An arginine on a β-strand, flanked by a lysine and a phenylalanine, marked the site for a minibinder of 81 residues against an AT-hook motif nuclear-localized protein from Trifolieae.

Target sequence: MLEATSTYALIFVADECIAETDGGNMTPYMLIVNPREDVVRKLFAFMEKVPQENVCILSACGTVSSLTLCEPDVSNGFSRHEGHFDILSLSGPCTITGGAAGGSQRKIGMLSVSLAQPDGKVFGGRVDNLLIAATTVKVRIFF

Starting binder: SERHLRLAREQARRMAKKYNMTIIEEPRIIDAAPSGRIVDAEALARSKKSGREWVSLIRVIISSEGDVKILVNQAYRRSSN

Structure prediction before any mutation:
């Protein structure tokens, strides 16, 4: 019997709540990504609207068809994957990184994904700059 | 499914014991895949030491062969100071 789990300590603090009640800001925000939309681009747009420097991705539910992953052995390299992959995990913290204002391309950093192929084989890694939804993807974000 | 929820509750209790937390809200199912194999549950706990509240997203995966995998992501709120 497999009981193994993986646990992520995700740290993102909005602030000390104005209304200091037990019903405050513990419900994660749900970001909806429609089919054929890019999860990375939708996340980037969301992060531009909030004041925090990073956000915590708690979960994502859905299927993706195309993505790029950072290559661990090659500086500035990436691998591209095409298919139909169930999202097993999508996690942060994630931040917007990159060059100074007006100059360099900015991108989402520290976003990790784990995916299942139709035959059950698992793969994943750090997302580079592309993660295309095949079905509606619901991303739960704590910020 | 009842089995998924039971497993999520057991996992939440293990984490609360390991990290010295009190469960404030037991896991409740917030999403489920159409196949019935993957269920997401959300729970809330409080650290006994610091009083800090933690939200947990617990994903329970049961394969067609009955193998279980559980994935947990947690977050908490801290002072901005």
């Amino acid at each position: 019997m497999l009981e193994a789990t993986s646990t992520y300590a995700l740290i993102f603090v909005a602030d000390e709540c104005i209304a200091e009640t037990d019903g405050g800001n513990m419900t994660p925000y749900m970001l909806i990504v429609n089919p054929r939309e890019d999860v990375v681009r939708k996340l980037f747009a969301f992060m531009e609207k909030v004041p925090q420097e990073n956000v915590c991705i708690l979960s994502a539910c859905g299927t993706v068809s195309s993505l790029t992953l950072c290559e661990p052995d090659v500086s500035n390299g990436f691998s591209r994957h095409e298919g139909h992959f169930d999202i097993l995990s999508l996690s942060g913290p994630c931040t917007i990184t990159g060059g100074a204002a007006g100059g360099s391309q900015r991108k989402i950093g520290m976003l990790s994904v784990s995916l299942a192929q139709p035959d059950g084989k698992v793969f994943g890694g750090r997302v580079d700059n592309l993660l295309i939804a095949a079905t509606t993807v619901k991303v739960r974000i704590f910020f | 499914s009842e089995r998924h929820l039971r497993l999520a509750r057991e996992q939440a209790r293990r984490m609360a014991k390991k990290y010295n937390m009190t469960i404030i809200e037991e896991p409740r199912i917030i999403d489920a895949a159409p196949s019935g194999r993957i269920v997401d549950a959300e729970a809330l706990a409080r650290s006994k030491k610091s009083g800090r509240e933690w939200v947990s997203l617990i994903r329970v995966i049961i394969s067609s062969e009955g193998d279980v995998k559980i994935l947990v992501n947690q977050a908490y709120r801290r002072s901005s100071n």

Binding was never measured, and all structures and outcomes described here were computed predictions.

In the starting complex, that arginine, target R140, lay against binder I30 and formed a salt bridge with binder D31. Binder V55 covered target M26, P28 and F142, while binder L57 rested on target L58 and S59. Each candidate introduced mutations into the incumbent, the best binder up to that point.

R3Q/D31N was predicted to impair binding and was dropped. Binder R3, in the helix, had no stable target contact, whereas D31, on strand 2, lay against target C61 and formed salt bridges with K138 and R140. The candidate could not be placed reliably. Losing the negative charge beside two basic residues was a plausible cause, although neither mutation was tested alone.

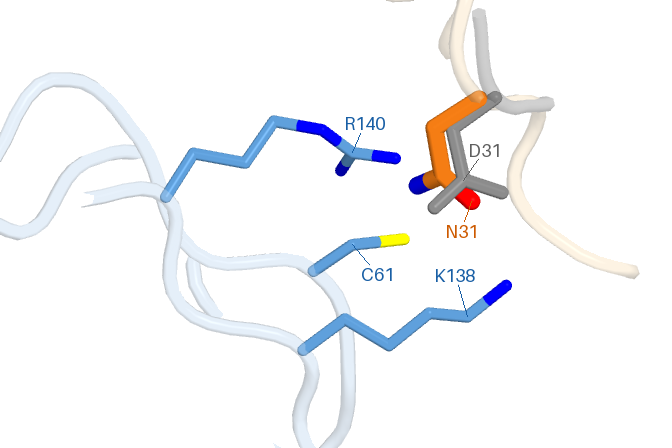
D31N overlaid on the earlier pose, with the old side chain in gray, the new one in orange, and target C61, K138 and R140 in blue. Each close-up shows one of several predicted models, with close polar atoms joined by dashes; the discussion ignores those that don't recur across predictions.

I70K was predicted to be harmful, and the starting design remained the incumbent. Binder I70, on strand 5, had no persistent partner on the target, and the lysine variant adopted no dependable pose. Contacts did not explain the result, though a charged side chain may have suited the strand less well than isoleucine.

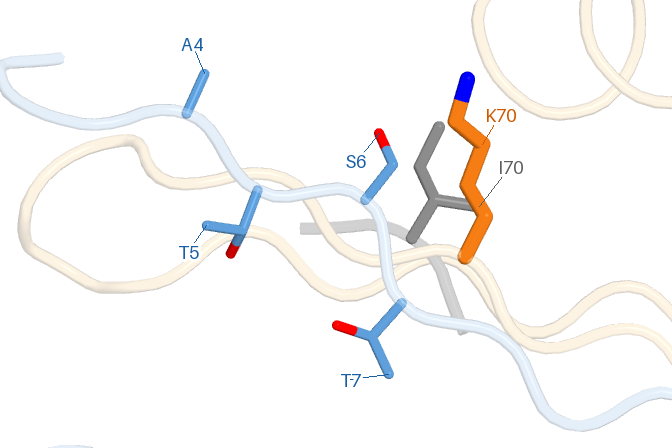
I70K with target A4, T5, S6 and T7.

Q11M/L71M was predicted to improve binding and became the incumbent. In the binder helix, Q11 had made no lasting contact, while M11 grazed target I11. On binder strand 5, M71 brushed target L88 and S89 as the leucine had. A backbone hydrogen bond also appeared between binder Y76 and target C17. A flexible, nonpolar methionine may have suited target I11 better than glutamine, but the gain could not be assigned to either mutation.

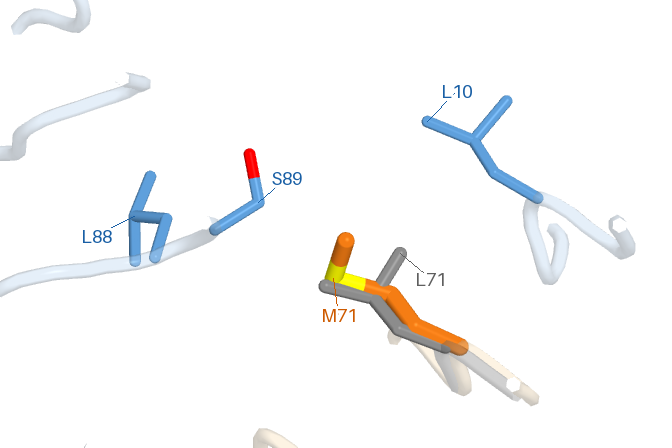
L71M with target L10, L88 and S89, the old binder overlaid on the new pose.

With A32V, the design was predicted to bind better, and the mutation was carried forward. On binder strand 2, alanine and valine alike made only glancing contact with target C61. Elsewhere, binder R77 gained a hydrogen bond to the backbone of target T21. Since local contacts were unchanged, the benefit may have come from valine's preference for β-strands.

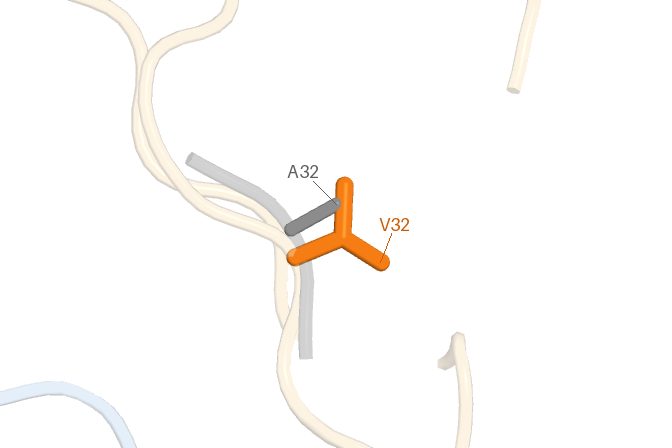
A32V, with no target residue near enough to be drawn.

Y76R was predicted to impair binding severely and was discarded. Binder Y76, in the loop after strand 5, had rested against target I18, and with arginine there the complex was poorly defined. A charged side chain was probably an inadequate replacement for an aromatic ring against this nonpolar partner.

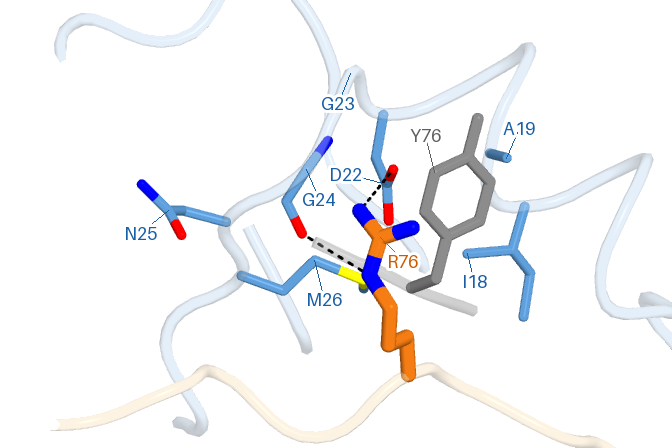
Y76R with target I18, A19 and D22 through M26.

Y76P, at the same position, was predicted to be very harmful and was not kept. The tyrosine's contact with target I18 gave way to an uncertain pose. Proline restricts the backbone and lacks an amide hydrogen, but the simplest inference covering both replacements was that the tyrosine itself mattered.

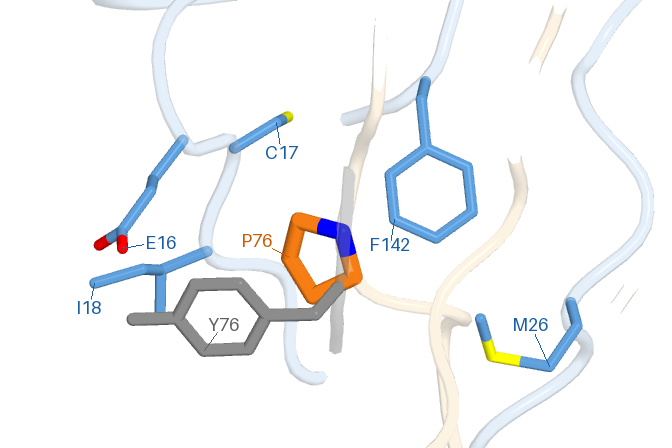
Y76P overlaid on the earlier pose, with target E16, C17, I18, M26 and F142.

The D67E/Y76R candidate was predicted to bind far worse, and the incumbent stood. Binder D67, on strand 5, had no regular target contact, Y76 had lain against target I18, and no reliable complex emerged. Lengthening the acidic side chain did not rescue Y76R, and its own effect remained unknown.

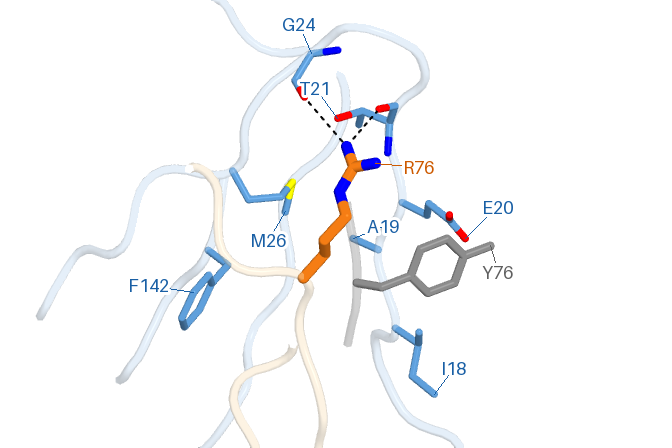
Y76R with target I18 through T21, G24, M26 and F142.

R77E was predicted to be strongly harmful and was rejected. From the binder's terminal loop, R77 had contacted target A19, G24 and F142 and hydrogen-bonded to the T21 side chain and the backbones of T21, N25 and F143. Glutamate retained only the G24 contact. The binder shifted, bringing its I38 onto target L88 but separating its M11, E42 and W54 from target I11, P28 and E16, respectively. Glutamate is shorter and cannot donate hydrogen bonds to backbone carbonyls, which likely explained the loss.

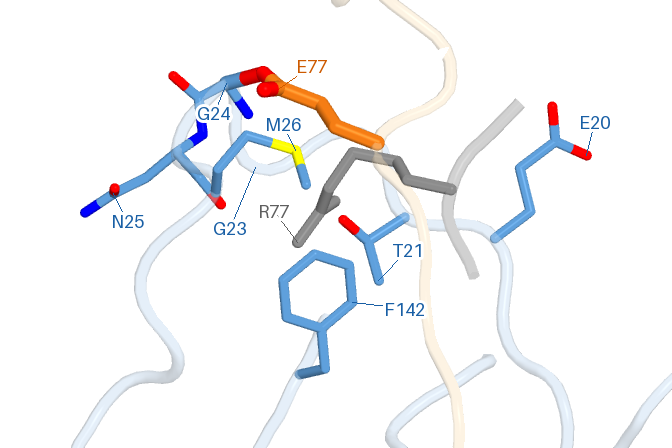
R77E with target E20, T21, G23 through M26 and F142.

L57I was predicted to improve binding and joined the incumbent. On binder strand 4, isoleucine preserved the leucine's contacts with target L58 and S59 and also reached R140. Binder A75 settled onto target L58, although binder E42 no longer packed against target P28 and binder R77 lost its bond to the target T21 backbone. Branching nearer the main chain may have both favored the strand and fitted this surface more closely.

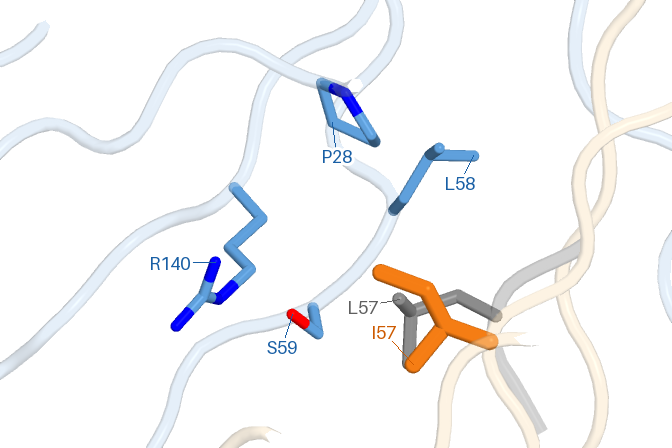
L57I with target P28, L58, S59 and R140.

Together, E53F/R59N were predicted to impair binding greatly, and neither was retained. On binder strand 4, E53 had leaned on target M26, and R59 had hydrogen-bonded to the backbones of target A60, I87 and L88. The candidate had no well-defined placement. Asparagine was probably too short to span those groups, though the bulky phenylalanine could also have contributed.

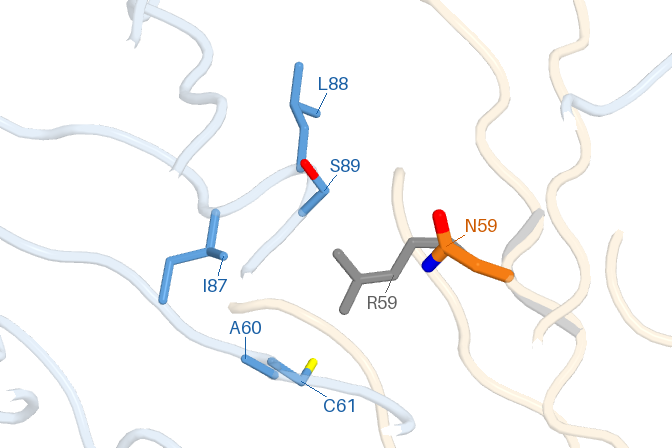
R59N overlaid on the earlier pose, with target A60, C61, I87, L88 and S89.

With Q74M, the design was predicted to bind much worse, so glutamine stayed. Binder Q74, on strand 5, had skimmed target V13 and L58, while methionine skimmed C17, I18 and L58 in a displaced pose. Binder S35 gained a hydrogen bond to target D86, and binder I38 and I61 met target L88. However, binder I30 lost its backbone hydrogen bond to target R140, and binder D31 and L44 lost their packing against target K138 and M26, respectively. The new contacts apparently did not compensate.

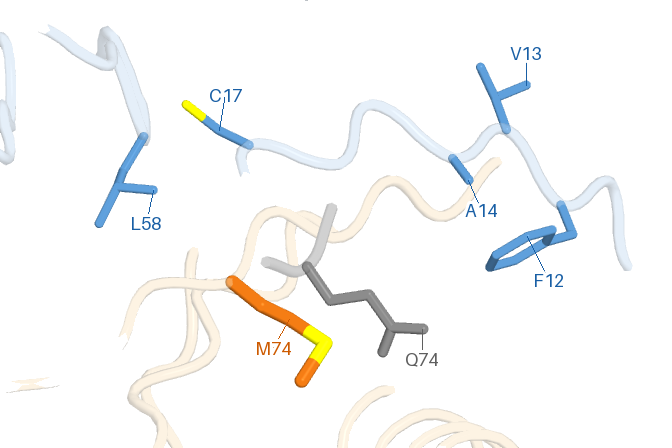
Q74M with target F12, V13, A14, C17 and L58.

W54V/R78S was predicted to be highly harmful and was set aside. Binder W54, on strand 4, and R78, in the terminal loop, had made only light contact with target M26 and A19, respectively, yet the candidate could not be positioned with confidence. Such marginal contacts did not account for so large an effect.

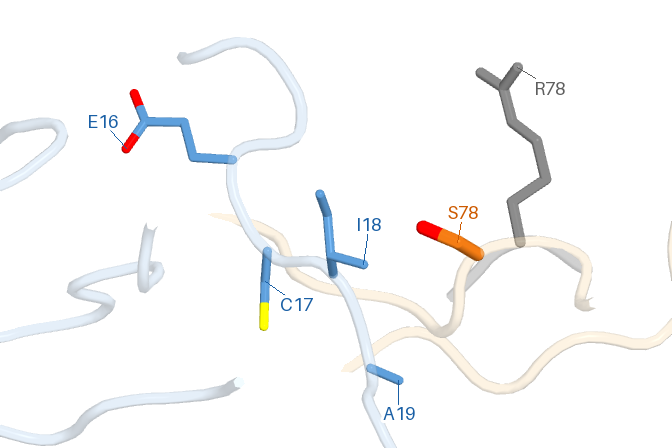
R78S with target E16, C17, I18 and A19.

I30V was predicted to be harmless but offered no clear gain, leaving the incumbent unchanged. On binder strand 2, valine kept both the packing and the backbone hydrogen bond with target R140. Binder E42 regained target P28, while binder I57 and A75 lost target R140 and L58, respectively. Either β-branched side chain seemed sufficient here.

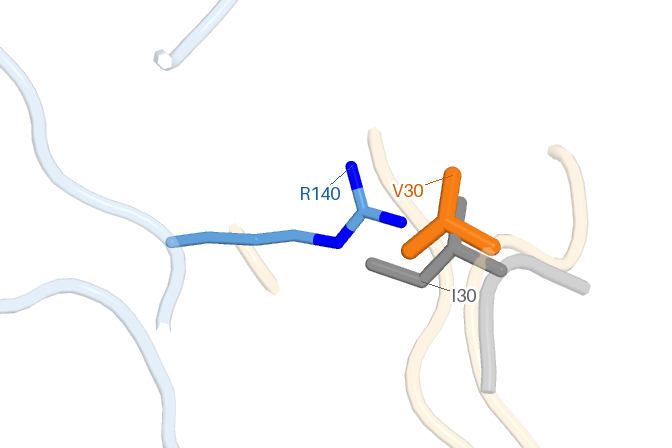
I30V with target R140.

V60I/I70S was predicted to impair binding sharply and was dropped. Binder V60, on strand 4, had no consistent target contact, but I70 by now lay against target A9 and shared a backbone hydrogen bond with L10. The candidate's pose was indeterminate. Serine, like lysine earlier, may have supported strand 5 less well than isoleucine, although a contribution from V60I could not be excluded.

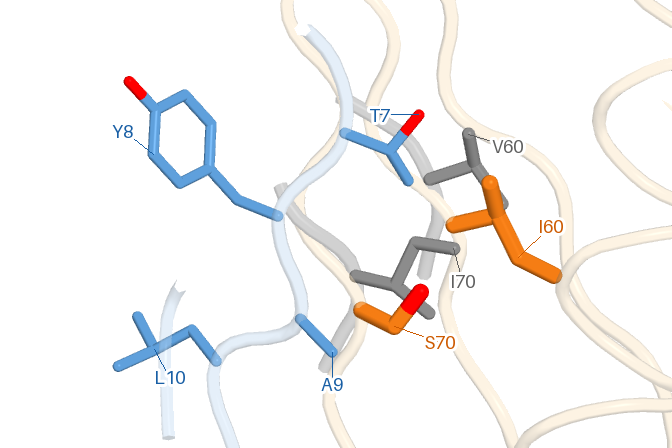
I70S and V60I with target T7, Y8, A9 and L10.

The D40I candidate was predicted to bind far worse and was not adopted. Binder D40, on strand 3, had only grazed target S59 and C61, and isoleucine yielded no trustworthy pose. The contacts offered little explanation, though the aspartate may have supported the binder's own fold.

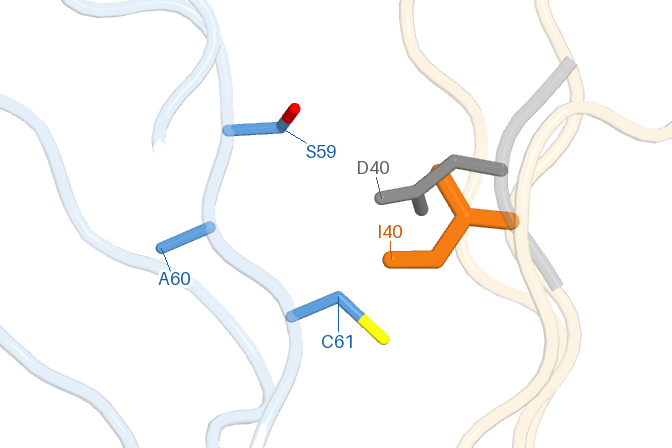
D40I with target S59, A60 and C61.

E42L was predicted to leave binding about the same, and the incumbent was retained. On binder strand 3, leucine packed against target P28, which glutamate had merely brushed. Binder I70 gained contact with target L10, and binder I70 and Q74 formed backbone hydrogen bonds with target I11 and D15, respectively, while binder A75 lost target L58. Added contacts thus did not guarantee a better prediction.

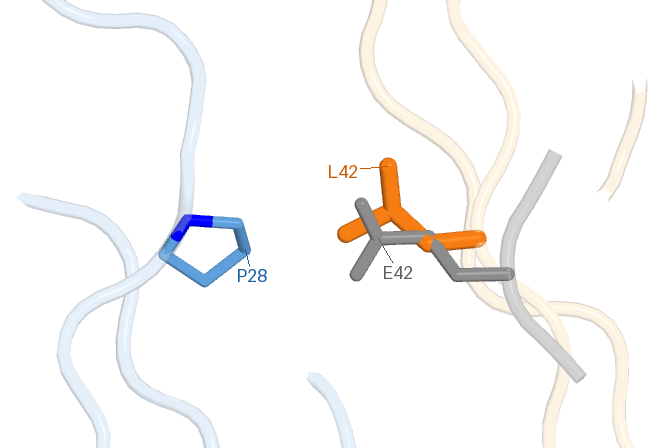
E42L with target P28.

The best design overall carried Q11M/A32V/L57I/L71M. It was predicted to bind far better than the start, with a confidently modelled interface.

Final binder: SERHLRLAREMARRMAKKYNMTIIEEPRIIDVAPSGRIVDAEALARSKKSGREWVSIIRVIISSEGDVKIMVNQAYRRSSN

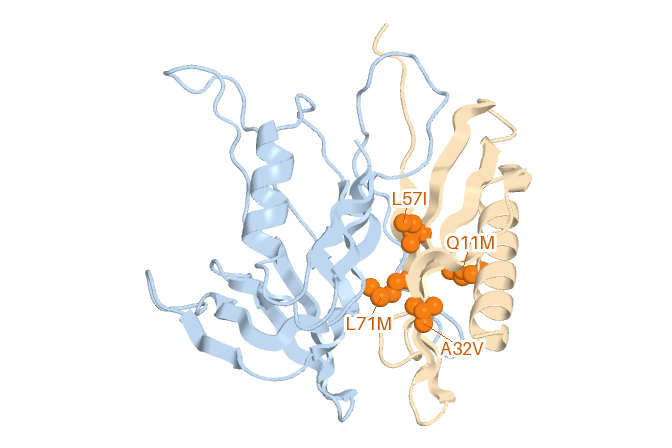
The whole final complex, with the target in pale blue, the binder in pale orange, and side chains that differ from the start as orange spheres.

Taken together, the predictions favored a binder with a nonpolar center bordered by polar anchors. Isoleucine was preferred to leucine at binder position 57, against target L58, S59 and R140, and valine to alanine at 32, while either isoleucine or valine served at 30. Binder V55 and A75 covered target F142, binder I70 and V72 paired with the backbones of target L10 and F12, and the methionines at binder 11 and 71 were favored as a pair.

The favored binder anchors were an acid at 31, facing target K138 and R140, and arginines at 59 and 77 that reached the target backbone, although only 77 was tested alone. The predictions argued against reversing that charge, replacing binder Y76, or placing a polar residue at binder 70. They also disfavored the nonpolar mutations D40I and Q74M, so a light contact with the target did not mean that a position was free to change.